# Nanobody variants against a TlpA family protein disulfide reductase

The target was a TlpA family protein disulfide reductase from a Rhodothermales bacterium.

Target sequence: MYLLRSLLLALVLIPPADRVPDFSLPDLDGRETRLSSVMGESLTLIDFWATWCGPCVKSIPSLVAISDSLSDQGVRVVGVNVDSPRNLSKVAPYARSLGVDYPILLDTNSEVMADLNVQAMPTLLVIDAKRNIVYVHEGFRPGDEDVVRREIEELLKDH

Starting nanobody, numbered sequentially rather than by an antibody scheme: EVQLVESGGGLVQPGGSLRLSCAASGVTSSDYVQGWFRQAPGKGREFVATHLFLGGSSRTNYADSVKGRFTISRDNAGNSVYLQMNSLRAEDTAVYYCLFVDLLLDGGGTVTDYWGQGTQVTVSS

The two are predicted to dock like this:
């Protein structure tokens, strides 16, 4: 009885996570890939998306542009795709059709999405080199491409 | 409903050229991906070339294996897309598929893709 009460109190006192663990997911070729192996030296933009999500697909060209223009400043983009296993054959063709040249990792059971408490689609998590979350952008609306770029450029000044 | 009909496949000598056409009907979207994939015998479906039209902007993407040899184009209305294939090689032998992906959704809707039935391209001496 006393030990169970202590365990419950410890669970209540655990703060919300504000740091992304070094998770491992398969890439589009089925190779297990650690987040740390695809991270940027300064910032990593983690994009949660699915092929069935229109706003997700519409946001991807802006992420490609950021990847192309800011990679020399230590910025990397990583896609985390949450399509079900039934849709896996679609993921690579869609990414290629959108011009994606950054890694796509497959979270087919949505476990990483759930562990990070990602509840909106799309969600962009921006992490620093220590995997601290420094910016979150939920959804995608016209004009958001400029908002996101400006935020990334401001965050780069701090490193 | 979107329907896609490919034409222009055939047998050609190495170094030769072919022009593929894809006629689309039922297209009403202003946001879409349109282009070409291919599948060689015993292999998976491979990206070849696409146009992306989104928010009034356009972008063209090519697979590295075809860049400089293949050119994707379309008519002014966007109802037909073409693939000009030059300097053809044996490894270009495949069934070529037309793709259309409708990106204009009802806010929370599902992205819909459409595929043609394919046209055979054979590069052989």
């Amino acid at each position: 009885m006393y030990l169970l009460r202590s365990l419950l109190l410890a669970l209540v006192l655990i703060p919300p996570a504000d740091r992304v663990p070094d998770f491992s997911l398969p890439d589009l070729d089925g190779r297990e890939t650690r987040l740390s192996s695809v991270m940027g030296e300064s910032l990593t933009l983690i994009d949660f998306w699915a092929t069935w999500c229109g706003p997700c697909v519409k946001s991807i060209p802006s992420l490609v542009a950021i990847s192309d223009s800011l990679s020399d400043q230590g910025v990397r983009v990583v896609g985390v795709n949450v399509d079900s296993p039934r849709n896996l054959s679609k993921v690579a063709p869609y990414a290629r059709s959108l011009g994606v040249d950054y890694p796509i990792l497959l979270d087919t059971n949505s476990e990483v999405m759930a562990d990070l408490n990602v509840q909106a689609m799309p969600t962009l998590l921006v992490i620093d080199a220590k995997r601290n979350i420094v910016y979150v952008h939920e959804g995608f609306r016209p004009g958001d491409e400029d908002v996101v770029r400006r935020e990334i450029e401001e965050l780069l000044k701090d490193h | 409903e979107v329907q896609l009909v490919e034409s222009g496949g055939g047998l050609v000598q190495p170094g030769g050229s072919l022009r593929l056409s894809c006629a689309a009907s039922g297209v009403t979207s202003s946001d879409y991906v349109q282009g070409w994939f291919r599948q060689a015998p015993g292999k998976g479906r491979e990206f070849v070339a696409t146009h992306l039209f989104l928010g009034g902007s356009s972008r063209t993407n090519y697979a590295d294996s075809v860049k400089g040899r293949f050119t994707i184009s379309r008519d002014n209305a966007g109802n037909s897309v073409y693939l000009q294939m030059n300097s053809l090689r044996a490894e270009d032998t495949a069934v070529y598929y037309c793709l259309f992906v409708d990106l204009l959704l009802d806010g929370g809707g599902t992205v819909t893709d459409y595929w043609g039935q394919g046209t055979q391209v054979t590069v052989s001496s």

All structures and effects here are computational: a prediction, not an assay, decided each outcome.

## 1. L52M, R59E, L105Y

When L52M and R59E in CDR2 and L105Y in CDR3 were put into the binder, predicted affinity fell. Neither the variant nor the starting design had a reliable pose, so contacts could not explain the loss. The starting design remained the reference.

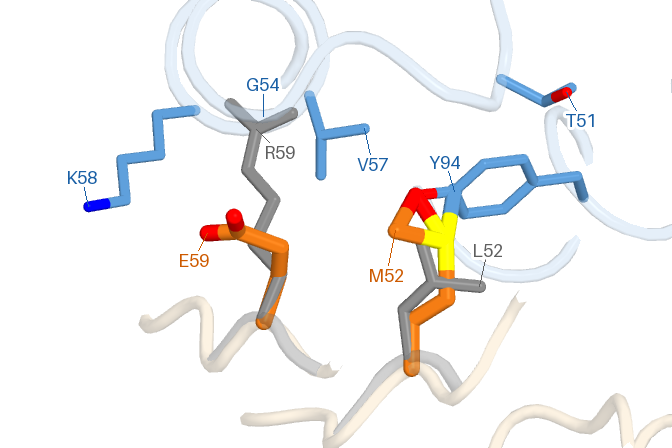
L52M and R59E near target G54, K58 and Y94, with old side chains gray, new ones orange and target residues blue. Here and below, any dashes link polar atoms that lie close in one sampled model; the text follows the consensus of the predictions, so the two can differ.

## 2. T50R, L54M, R59T

The CDR2 edits T50R, L54M and R59T were flagged for a possible loss of predicted affinity. They moved a positive charge from binder position 59 to 50, but the placement on the target stayed uncertain, and they were dropped.

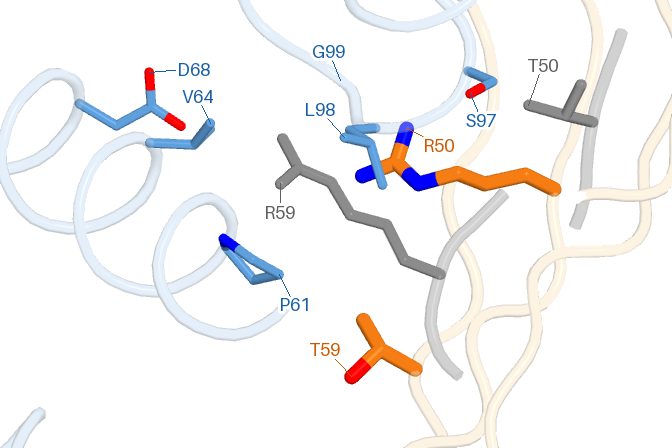
T50R and R59T with target P61, D68 and S97.

## 3. L105Y, V111I, D113N

Predicted binding by the L105Y, V111I, D113N variant trailed that of the reference. Enlarging two CDR3 side chains and removing a negative charge produced no dependable pose to interpret.

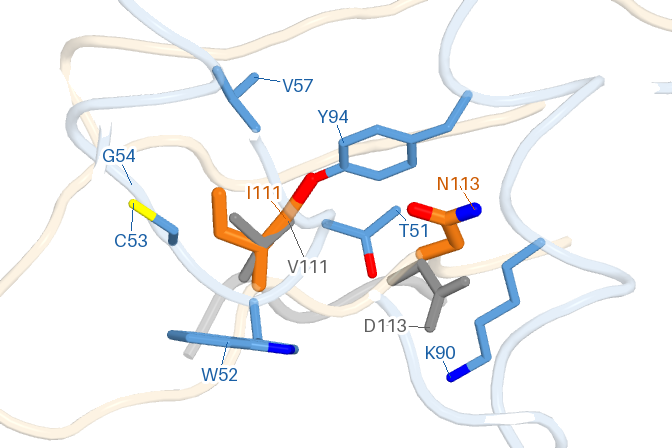
V111I and D113N with target W52, G54, V57 and Y94.

## 4. T50I, L103P

T50I in CDR2 and L103P in CDR3 were evaluated together, and the computed call was unfavorable. Isoleucine removed a hydroxyl and proline restricted the backbone, but with the complex still unresolved, neither could be linked to the loss.

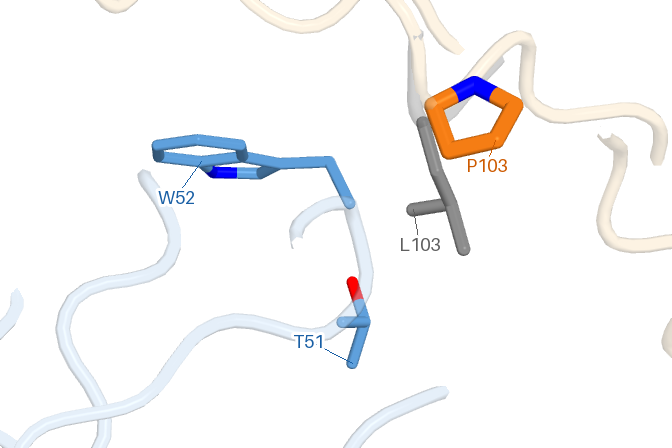
L103P with target T51 and W52.

## 5. V101R, D106I

Applied to the reference, the CDR3 edits V101R and D106I strongly favored predicted binding. A well-defined pose emerged, in which binder R101 lay against target Y94 and hydrogen-bonded to target S97. Arginine plausibly suited this helix by offering a long stem for packing and a polar tip, both beyond valine's reach. Binder I106 made no stable contact, although removing the aspartate may also have helped. This variant became the reference.

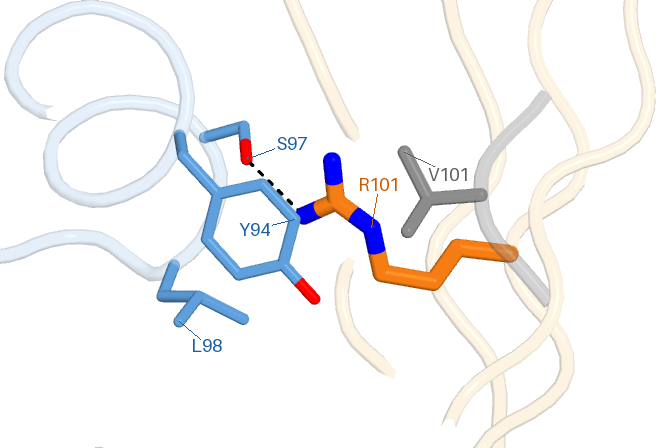
V101R with target Y94, S97 and L98.

## 6. L52S, R59D, L105G

Introducing L52S, R59D and L105G lowered predicted affinity sharply, and the pose became unreliable. In the reference, binder L52 rested on target P61, binder R59 formed a salt bridge with target D68, and binder L105 covered target G54, P55 and K58. The edits stripped away two nonpolar side chains and reversed a charge beside an acid, any of which could have been costly.

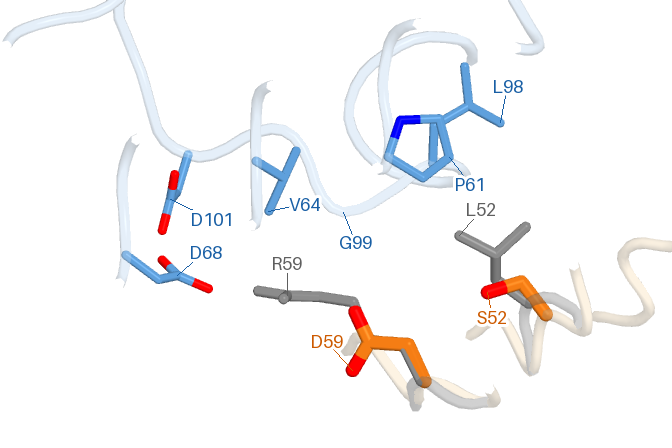
R59D and L52S, laid onto the reference pose, with target P61, D68 and D101.

## 7. L104D, V111E

L104D and V111E in CDR3 were flagged for a possible gain in predicted affinity. Binder L104 had made no lasting contact, whereas D104 formed a salt bridge with target K58. Binder E111 gave up the valine's packing on target G54 and V57, while binder I106 gained contacts with target W52 and C53. The new charge pair may have outweighed the lost packing, which included some by binder F47 and L105. Both edits were carried forward.

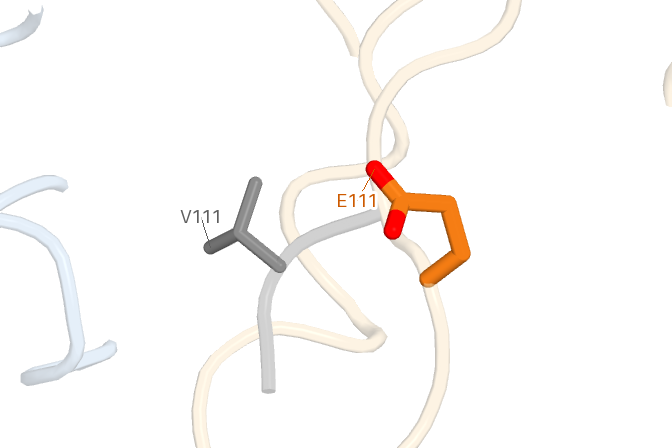
V111E, with no target residue close enough to be drawn.

## 8. L54Y, L103I, I106N

Predicted binding by the L54Y, L103I, I106N variant resembled that of the reference. Binder L54 had touched target K58 and P61; in a shifted pose, Y54 hydrogen-bonded to the K58 backbone and lay on P61 and S62. Binder position 103 stayed marginal, N106 lost the isoleucine's packing on target W52, C53, G54 and V57, and the binder's D104 salt bridge disappeared. Gains and losses may have cancelled, and the reference was retained.

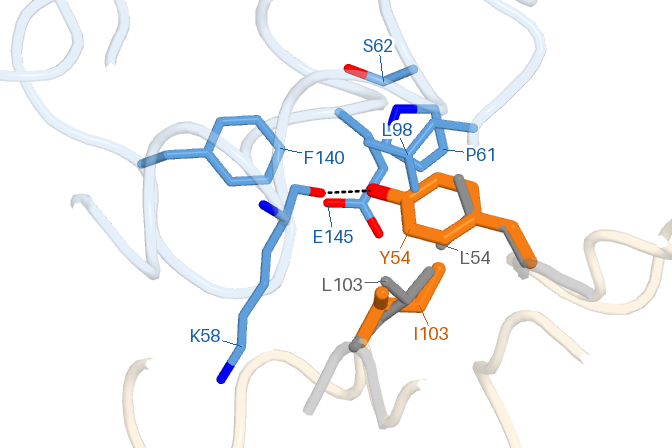
L54Y and L103I with target K58, P61, S62 and E145.

## 9. L52F, L54F, I106T

On evaluation of L52F, L54F and I106T, the computed call was strongly unfavorable, and no trustworthy pose remained. Both binder leucines had packed on target P61, where two rigid rings may have been too crowded. Threonine also offered less nonpolar surface than binder I106 had presented around target W52. These effects could not be separated.

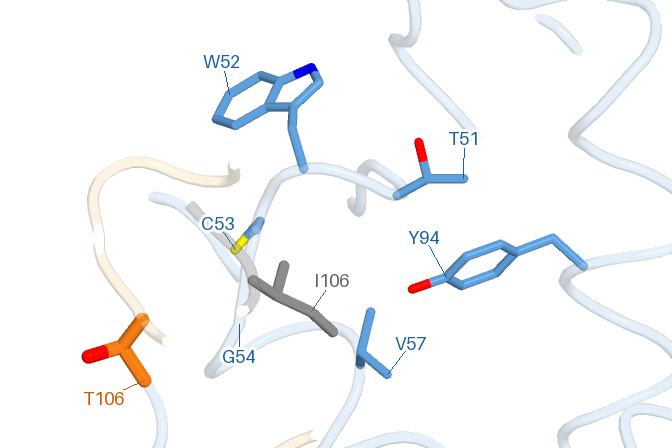
I106T, laid onto the reference pose, with target W52, C53, G54 and V57.

## 10. R101K, L103F, D104G

Applied together, R101K, L103F and D104G strongly disfavored predicted binding and left the pose uncertain. Glycine could not replace the salt bridge from binder D104 to target K58. Lysine kept the charge of binder R101 but lacked the guanidinium group suited to target Y94 and S97. Phenylalanine added bulk where binder L103 had only grazed target V57 and K58.

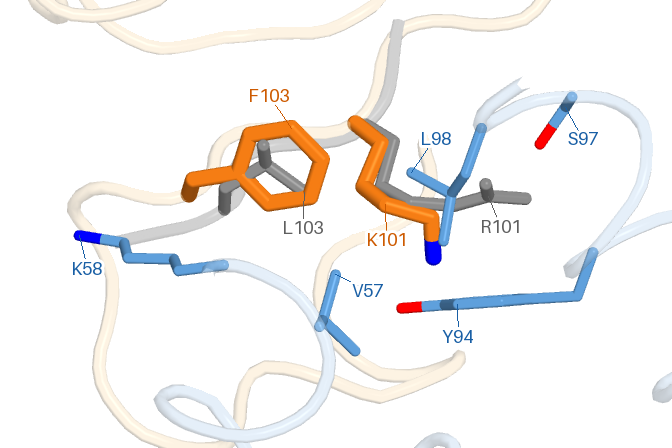
R101K and L103F, laid onto the reference pose, with target K58, Y94 and S97.

## 11. R59K, R101K, I106V

With R59K, R101K and I106V in the binder, predicted affinity fell. The pose moved, and binder K59 lacked the arginine's salt bridge to target D68. Binder K101 still packed on target Y94 but hydrogen-bonded to the target's T51 backbone instead of S97, while binder V106 touched only target P55. Positive charge alone appeared insufficient to preserve the arginine contacts. The edits were discarded.

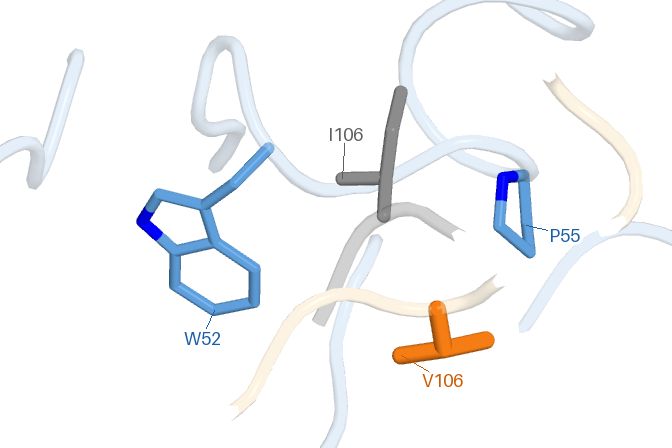
I106V with target W52 and P55.

## 12. D31N, R59K, D104S

D31N in CDR1, together with R59K and D104S, was flagged for a possible loss of predicted affinity. Binder D31 and D104 had both formed salt bridges with target K58, and neither neutral replacement held a contact. Binder K59 again failed to pair with target D68. The missing charge pairs probably accounted for the decline.

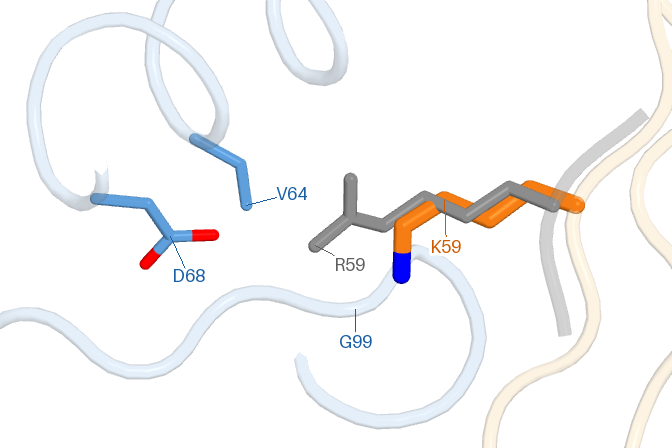
R59K with target V64, D68 and G99.

## 13. L54Y, T110E, E111I

Predicted binding by the L54Y, T110E, E111I variant far surpassed that of the reference. Binder Y54 extended the leucine's packing on target K58 and P61 to S62 and E145, and hydrogen-bonded to E145 and the K58 backbone. Binder I111 restored the nonpolar contact with target G54 and V57 that glutamate had lacked. Position 110 made no steady contact before or after, and binder R59 gained a hydrogen bond to the target's G99 backbone.

L54Y had also appeared in the neutral variant 8, so any benefit from it apparently depended on the accompanying residues. All three edits entered the reference.

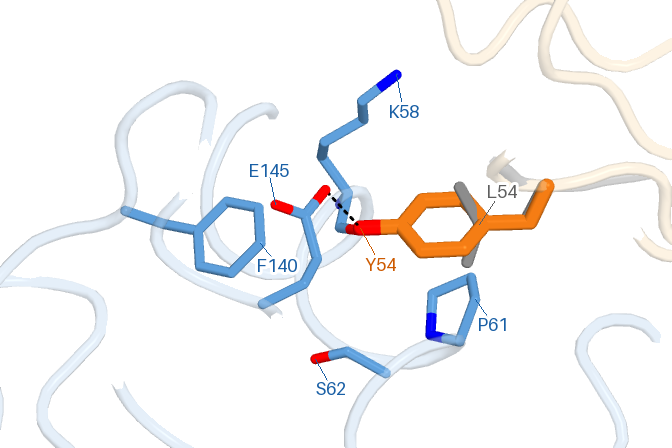
L54Y with target K58, P61, S62, F140 and E145.

## 14. Y54S, R101K, L105F

The computed call on Y54S, R101K and L105F was strongly unfavorable. Binder S54 kept only the contact with target P61, suggesting that a hydroxyl needed the ring's reach to make the tyrosine's hydrogen bonds. Binder K101 merely brushed target Y94 and S97, and binder F105 retained target G54 and K58 but lost P55. The binder's framework residues F37 and F47 also left target P93.

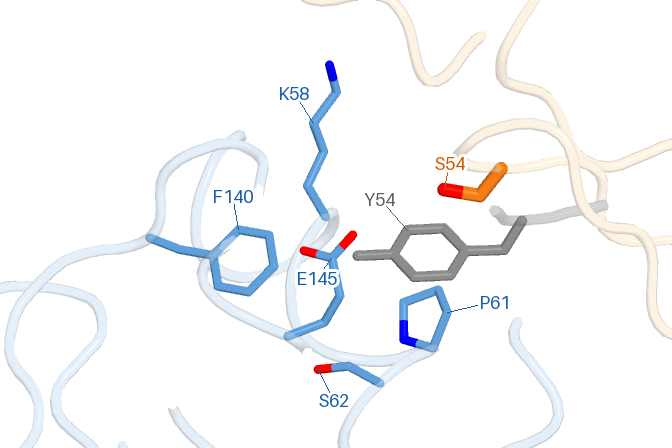
Y54S with target K58, P61, S62 and E145.

## 15. Q34M, L52V, F53I

Applied to the reference, Q34M in CDR1 with L52V and F53I in CDR2 favored predicted binding. Binder V52 kept the leucine's contact with target P61 and added L98, so a compact, branched side chain may have fitted this nonpolar patch better. Binder positions 34 and 53 had no stable target contact in either design, though indirect effects remained possible. This variant became the reference.

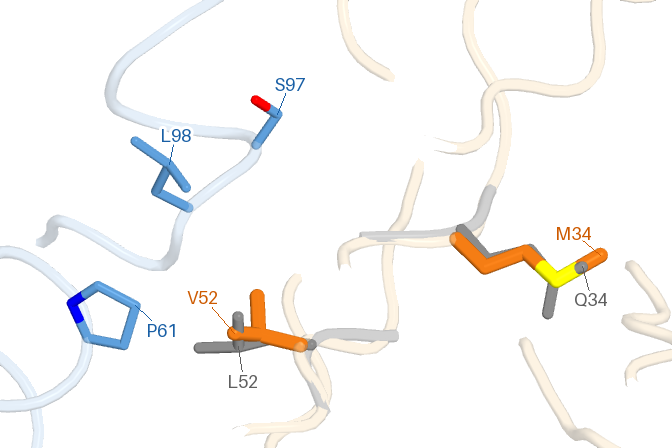
L52V and Q34M with target P61, S97 and L98.

## 16. D31Y, T50Q

When D31Y and T50Q were introduced, predicted affinity dropped steeply and the pose was no longer reliable. Tyrosine removed the charge that had paired binder D31 with target K58. Binder T50 had packed against target S97 and hydrogen-bonded to its backbone, a close fit that the longer glutamine may have disrupted.

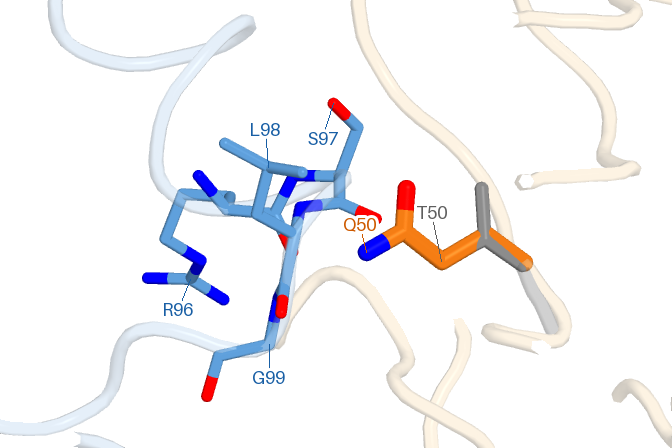
T50Q, laid onto the reference pose, with target R96, S97 and L98.

## 17. R101V, L103Y

R101V and L103Y were flagged for a large loss of predicted affinity, with no credible pose. Reverting to valine removed the arginine that had engaged target Y94 and S97. Binder L103 had hydrogen-bonded to target K58 through its backbone, which a bulky tyrosine may have displaced. Neither edit was kept.

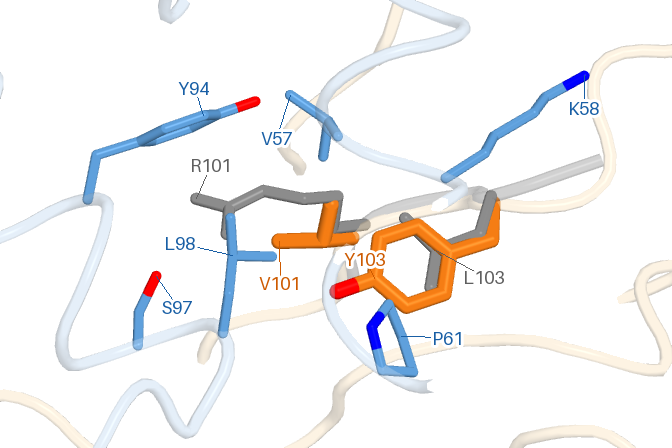
L103Y and R101V with target K58, P61, Y94 and S97.

## 18. Final design and preferences of the target

Variant 15 was the best overall, with a confidently modelled interface and far stronger predicted binding than the start. Its net edits were Q34M, L52V, F53I, L54Y, V101R, L104D, D106I, T110E and V111I.

Final sequence: EVQLVESGGGLVQPGGSLRLSCAASGVTSSDYVMGWFRQAPGKGREFVATHVIYGGSSRTNYADSVKGRFTISRDNAGNSVYLQMNSLRAEDTAVYYCLFRDLDLIGGGEITDYWGQGTQVTVSS

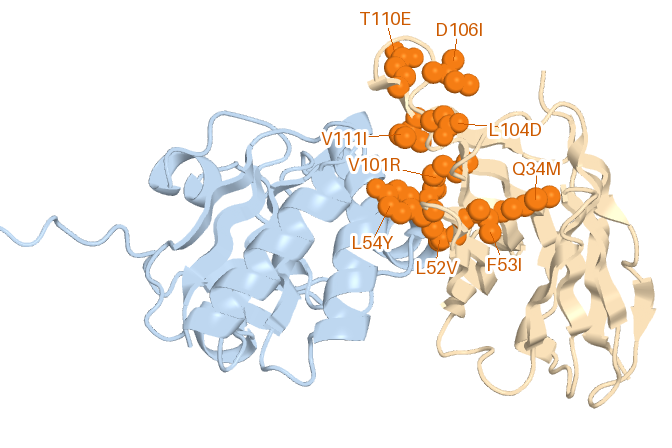
The final complex, with the target pale blue, the binder pale orange and side chains that differ from the start as orange spheres.

The predictions favored a binder engaging two helical stretches of the target. Along target G54 to S62, they favored acidic binder residues at 31 and 104 around K58, aliphatic ones at 105 and 111 over G54 and V57, and a compact valine at 52 against P61 and L98. A binder tyrosine at 54 linked this stretch to target E145.

Along target P93 to L98, they favored binder R101 against Y94 and S97, and the small, polar T50 at the S97 backbone. The binder's unedited framework added packing from F37 and F47 and a salt bridge from D64 to target R96. Nearby, binder R59 paired with target D68 and D101.

Because edits always came in groups, these single-position preferences remain inferences. The predictions argued against replacing binder R59 or R101, even with lysine, neutralizing the acids facing target K58, shrinking binder Y54 to serine, or adding bulk at binder positions 50, 52 and 103.